# Editing a minibinder against a Bacteriovorax glutamine amidotransferase domain

An exposed strand, a neighbouring helix bearing tyrosines and asparagines, and a cluster of acidic side chains made up the surface covered by this 71-residue minibinder. Its target was a glutamine amidotransferase domain-containing protein from Bacteriovorax. Nothing was tested at the bench: structures and binding outcomes alike were computed.

Target sequence: MLDKILIIDFEDSFTYNIANVLYAHETSVQVLGHREFFSSLYFDELMKSSQKRALILGPGPGHPDEYIHYQEKIKLLMDKKNLFVMGICLGHQLMGKIAGRRVDYSRHQVHGQSELIEFKGRKIPVQRYNSLSVWEKEKEVDIQEFPRGVSYQFHPESIGTADNDIFFKDLLVFLE

Starting binder: RKKRPKITYIGSLERAVDFLEHFGFDVSLEEAKDVLEDAPDGEKEVKAKDKDGEERAKIKKVNGRYLAIIE

Folding the sequences together gives this model.
Amino acid sequence: MLDKILIIDFEDSFTYNIANVLYAHETSVQVLGHREFFSSLYFDELMKSSQKRALILGPGPGHPDEYIHYQEKIKLLMDKKNLFVMGICLGHQLMGKIAGRRVDYSRHQVHGQSELIEFKGRKIPVQRYNSLSVWEKEKEVDIQEFPRGVSYQFHPESIGTADNDIFFKDLLVFLE
Amino acid sequence: RKKRPKITYIGSLERAVDFLEHFGFDVSLEEAKDVLEDAPDGEKEVKAKDKDGEERAKIKKVNGRYLAIIE
């Protein structure tokens, strides 16, 4: 039985912060280990469902190429009409690679710094913990937009990110 | 009559215990190992209390993996 919001855990310490932010909106939340989700039971159930849901590809260690064996399944999820797909950090990089973008070392490798980003006409301090970035030519892409999805290189779920809710609003509106 | 939303985790035991601890439940990895690792699926569970003493969380073994539930 799948909940309305599914968070895929790539074994990262910040996964549960994502769950905490979304649970504060009084919505059922399910966190699944990436092996458990992609091993067919949960993946197949999600693909058969016509209910509106959200799937979050969470942060994780290492390079997205370590998880590229999930590429075909993630592409199917991103194409599913009743599913909003969000990527955070590693998830952002996976979605970027699937969309044909390059993932390579960040211009400045960052471990625990607050940085201002522009989002929806506002400048918002966010926390960054990445040594890799999604690149479009010579420009780092911190935010990717998809037909029914979005991804962030930074950590909107972090305590150090101001105004967490703005980054999850489209996901929550989609589930209405 | 609003239903209380639930939050769940399924995966490894260590991550399931970390999940409950993150949400403020009193649970021990050593106790969970002692009860669950050698138990058949679904036979045993470890219950956990929040700061108010309410037993609102548990961990059980499902298909060789661990399901943590907070209600």

The binder's first strand paired with the target's backbone from V29 to G33, while its first helix lay against target Y16 through N20. Each variant was built from, and compared with, the best design so far, called the incumbent.

## K6→I + F19→Y + H22→K

Binder K6 shared a backbone hydrogen bond with target V29, F19 touched target Y16 and V31, and H22 met target Y16 and N17. Introduced together, these edits were a large setback for predicted binding. The variant could not be placed reliably, leaving the cause unclear.

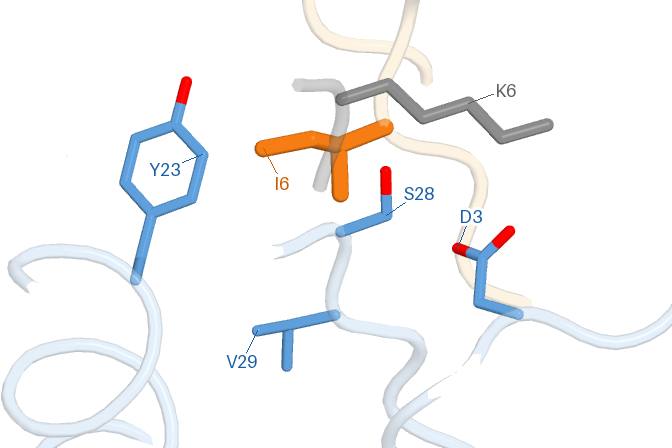
K6→I overlaid on the earlier pose near target S28 and V29, with the old side chain gray, the new one orange and target residues blue. These views use one predicted model apiece and draw its polar contacts as dashes; only those that persist from model to model count as bonds in the text.

## S12→P

Binder S12, in the loop before the first helix, had no lasting target contact. The edit amounted to a predicted upgrade to binding and was carried forward. Proline only grazed target E11 and E36, but binder Y9 gained packing and a hydrogen bond with target D9. A stiffer loop may have positioned that tyrosine better.

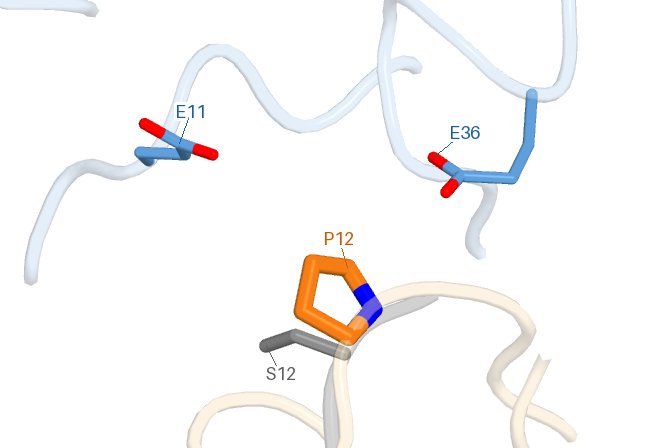
S12→P beside target E11 and E36.

## P12→F + R15→L

Binder P12 grazed target E11 and E36, while R15 formed a salt bridge with target D9 and hydrogen bonds with Y16 and the D12 backbone. With both edits in place, modelled binding was far worse than the incumbent's. No dependable arrangement emerged. Leucine cannot supply arginine's charge, though losing the proline may also have mattered.

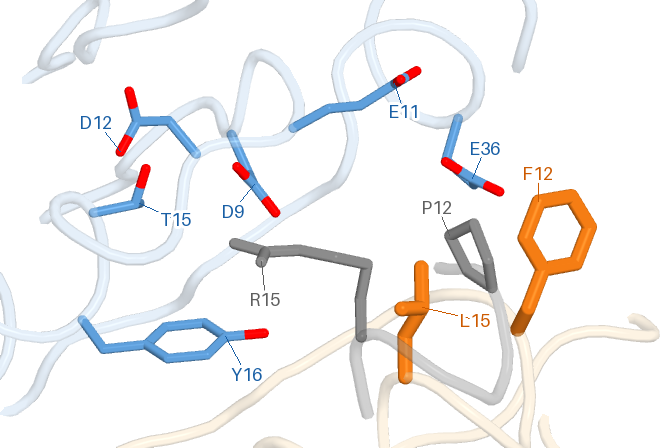
P12→F + R15→L among target D9, E11, D12, Y16 and E36.

## K6→I + Y9→S + K51→D

Binder K6 bonded through its backbone to target S28 and V29, Y9 touched target D9, Y16 and V31, and K51 had no regular partner. This variant showed much poorer predicted binding, and its placement was uncertain. Removing the tyrosine ring was a plausible cause, though not isolated here.

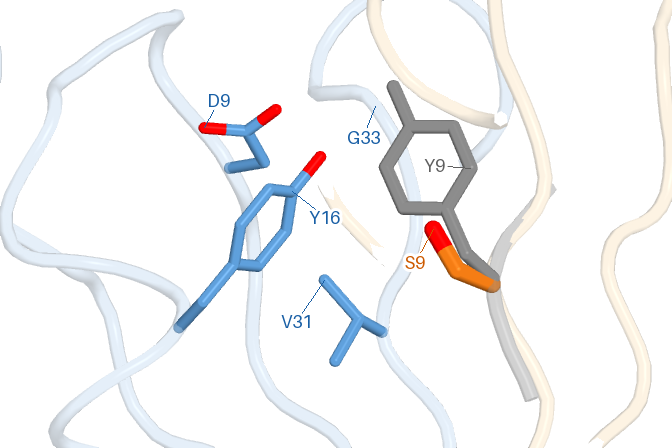
Y9→S overlaid on the earlier pose near target D9, Y16 and V31.

## Y9→F + I10→E + P12→S

Binder Y9 hydrogen-bonded to target D9, I10 rested against target L32 and Y42, and P12 skimmed target E11 and E36. These edits set predicted binding back.

F9 lost target D9, while E10 gave up target L32 but hydrogen-bonded to Y42. Binder H22 also gained a bond to target N17. The new bonds apparently did not offset the lost contacts and the more flexible loop.

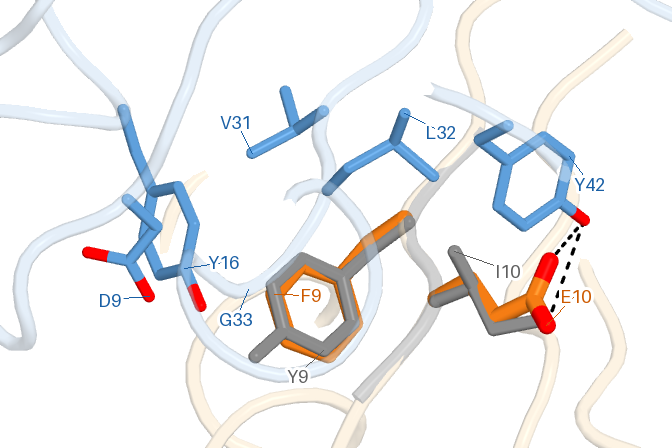
Y9→F + I10→E with target D9, Y16, L32 and Y42.

## I7→V + R15→I

Binder I7 nestled against target A19, Y23 and V29, and R15 paired with target D9. The combination was a steep downgrade to computed binding, with no trustworthy complex to inspect. Isoleucine probably suited the acidic patch poorly, and valine offered less bulk for packing.

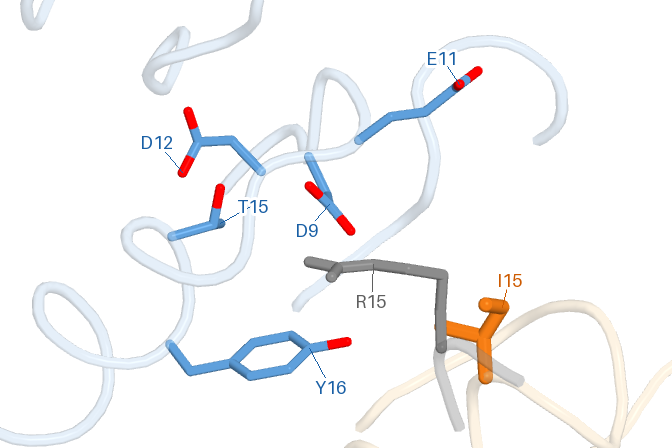
R15→I facing target D9, E11, D12 and Y16.

## R15→E

This time binder R15, the partner of target D9, E11, D12 and Y16, changed alone. With glutamate there, the target was predicted to be engaged far worse than by the incumbent. The binder found no convincing position, plausibly because a negative charge now faced acidic residues.

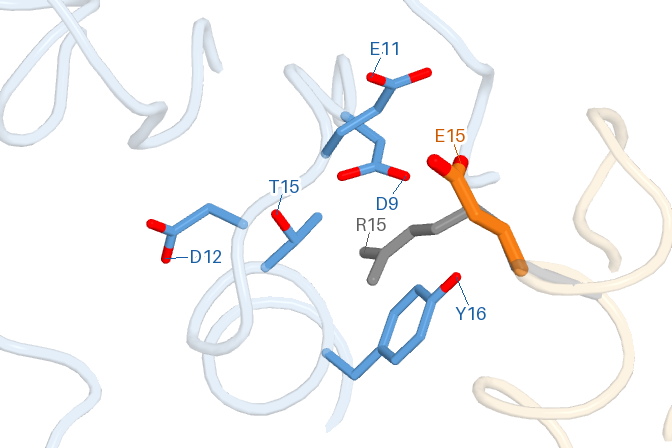
R15→E overlaid on the earlier pose near target D9, E11 and D12.

## D18→A + H22→Y

On the binder's first helix, D18 brushed target Y16, while H22 touched target Y16 and N17 and bonded to the Y16 backbone. The variant showed better predicted binding and became the incumbent.

Y22 traded that bond for one to target N17 and also reached N20, while A18 stayed peripheral. The longer aromatic side chain may have fitted the target's helix better, although removing an acid could also have helped.

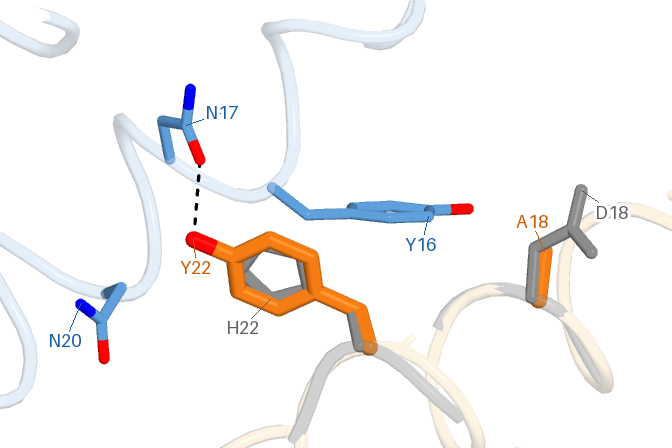
D18→A + H22→Y against target Y16, N17 and N20.

## Y9→F + F19→Y

Binder Y9 hydrogen-bonded to target D9, and F19 leaned on target Y16. Moving the hydroxyl from one ring to the other was a major setback for modelled binding.

Y19 took over the bond to target D9, but F9 retained only target V31. Despite new bonds elsewhere, binder P5 and R15 each lost a backbone hydrogen bond. Reaching the same acid from the helix may have shifted the whole fit.

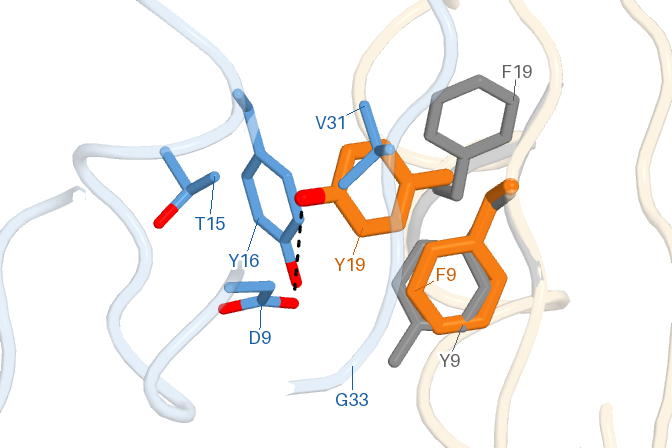
Y9→F + F19→Y around target D9, Y16 and V31.

## I7→K + Y9→W + A18→F

Binder I7 touched target A19, Y23 and V29, Y9 bonded to target D9, and A18 lay just within reach of target Y16. The trio was a severe predicted downgrade.

W9 and F18 both found packing, but the bond to target D9 vanished, K7 kept only target Y23, and backbone pairing with target V29 broke. Charge in a hydrophobic spot, added bulk, or both may have pried the strands apart.

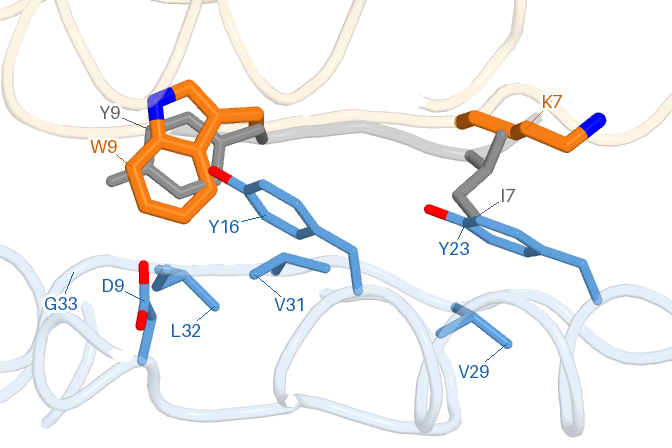
I7→K + Y9→W near target D9, Y23, V29 and V31.

## R4→G + K6→L

Binder R4 lightly touched target Y23, and K6 paired with the backbone of target V29. With these edits in place, expected binding fell below the incumbent's. G4 lost its light contact, while L6 kept the pairing and added a backbone bond to target S28. These small changes did not explain the decline.

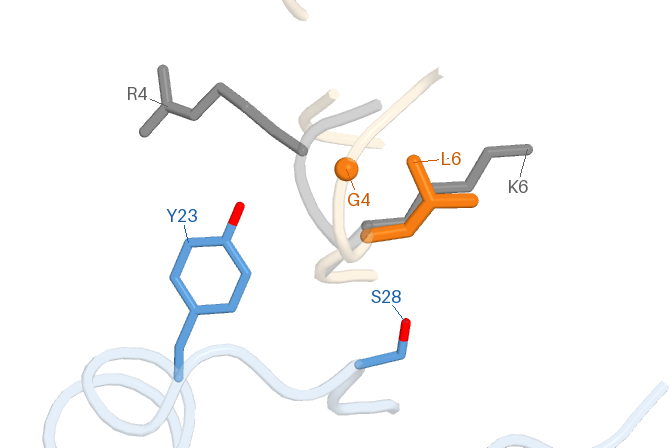
R4→G + K6→L beside target Y23 and S28.

## T8→D + R15→D + Y22→K

Binder T8 paired with target V29 and V31, R15 bridged to target D9, and Y22 lay along target Y16, N17 and N20. This variant showed far poorer computed binding and could not be positioned with confidence. Charge reversal at position 15 was a likely contributor, given the glutamate result.

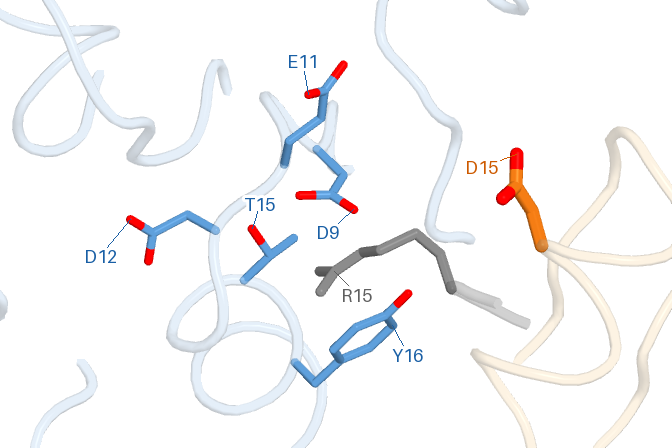
R15→D facing target D9, E11, D12 and Y16.

## Y9→S

Binder Y9 spanned target D9, Y16 and V31. Introduced alone, serine was a large setback for predicted binding, and no reliable complex resulted. Serine has a hydroxyl too, but presumably lacked the reach and packing surface of the ring.

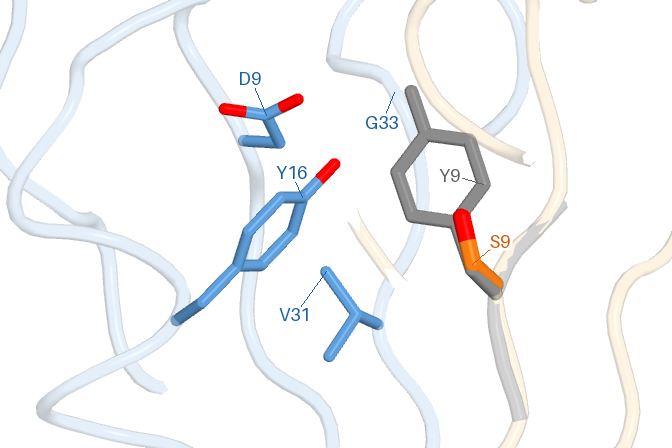
Y9→S superimposed on the earlier pose beside target D9, Y16, V31 and G33.

## P5→A + Y22→H

Binder P5 sat against target Y23 and E26 through S28, while Y22 bonded to target N17 and touched Y16 and N20. The pair was a sharp downgrade to modelled binding.

A5 lost target S28, and H22 lost both the N17 bond and the N20 contact. Those losses seemed modest for such a drop, so proline's rigidity may also have counted.

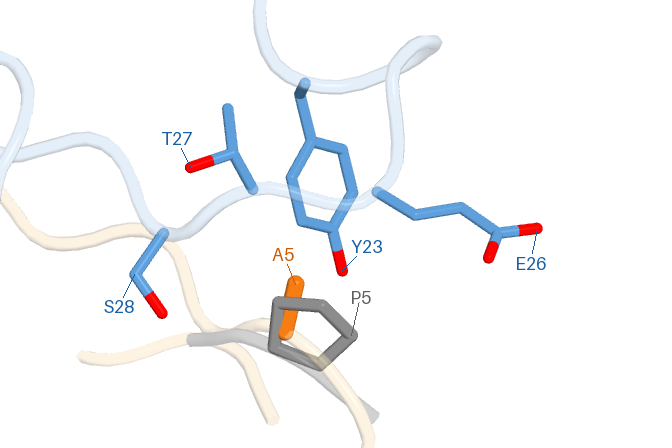
P5→A against target Y23, E26, T27 and S28.

## K6→D + Y9→V + I10→F

Along the binder's first strand, K6 paired with target V29, Y9 bonded to target D9, and I10 touched target L32 and Y42. With all three replaced, predicted engagement was far weaker than the incumbent's. The binding geometry was unresolved, though the result fitted the earlier losses of Y9.

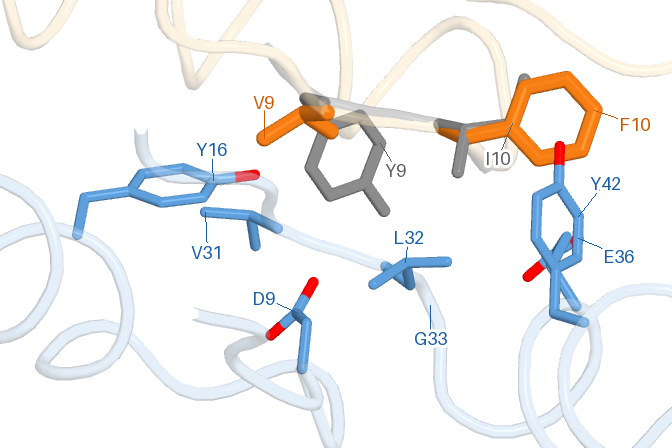
Y9→V + I10→F overlaid on the earlier pose near target D9, Y16, L32 and Y42.

## P40→E

Binder P40 occupied a loop with no persistent target contact. The variant showed essentially unchanged predicted binding, and the incumbent stayed. Glutamate found no partner either, probably lying too far from the interface to matter.

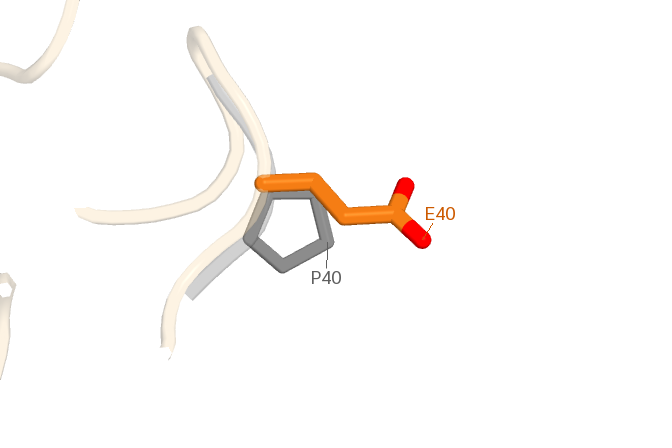
P40→E, with no target residue near enough to draw.

## I10→T + A18→M + R65→T

Binder I10 touched target L32 and Y42, A18 brushed target Y16, and R65, on the fourth strand, formed a salt bridge with target E36. Together these edits improved predicted binding, and they were kept.

T10 preserved the packing and backbone bonds, M18 still only skimmed target Y16, and T65 replaced the salt bridge with a hydrogen bond. Threonine suits strands and is less flexible than arginine, which may have helped, but no single edit could be credited.

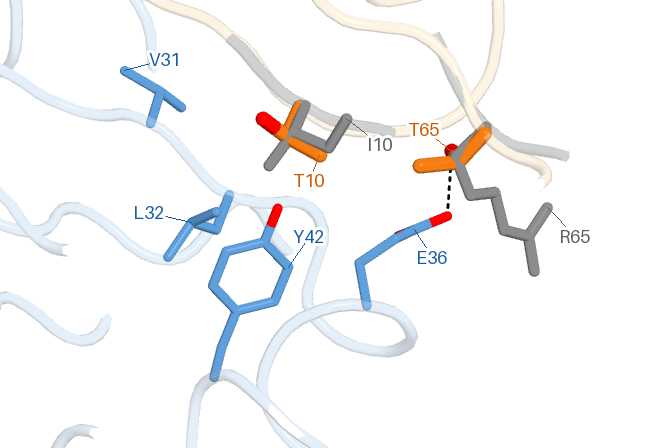
I10→T + R65→T with target V31, L32, E36 and Y42.

## The resulting design

The best design combined S12→P + H22→Y + I10→T + R65→T with methionine at position 18, reached by way of alanine. It was predicted to bind far better than the starting design, with a confidently modelled interface.

Final binder: RKKRPKITYTGPLERAVMFLEYFGFDVSLEEAKDVLEDAPDGEKEVKAKDKDGEERAKIKKVNGTYLAIIE

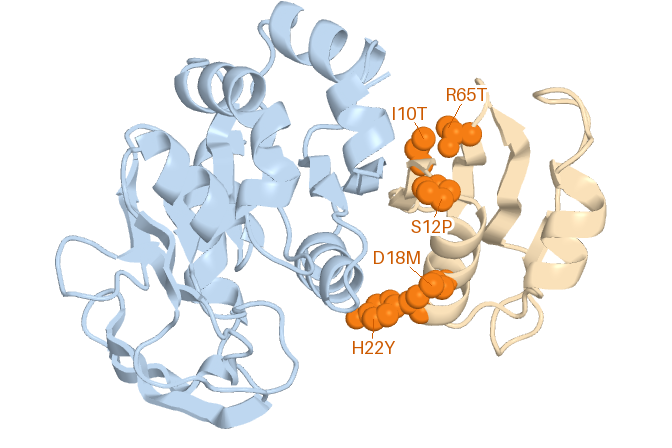
The final complex, with the target pale blue, the binder pale orange and side chains that differ from the start as orange spheres.

## What this target wants from a binder

The predictions favored a strand paired with target V29, V31 and G33 through the backbones of binder positions 6, 8 and 10. Alongside it, binder P5 and hydrophobic I7 covered target Y23, while isoleucine or threonine at position 10 met target L32 and Y42.

The clearest preferences surrounded target D9 and Y16. Binder position 15 called for arginine's long, positively charged side chain, and position 9 for tyrosine's ring and hydroxyl. Every variant replacing either had poorer predicted binding, and single edits showed that each mattered. Proline at position 12 helped on its own, perhaps by steadying the loop between them.

Against the target's helix, the best design presented aromatic F19, Y22 and F23, and it offered a small polar T65 to target E36. Support for Y22, T10, M18 and T65 came only from combined edits.

The predictions argued against acidic or aliphatic residues at binder position 15 and against shrinking Y9. More tentatively, they disfavored enlarging that ring, relocating its hydroxyl, or placing charges at binder positions 7 and 10.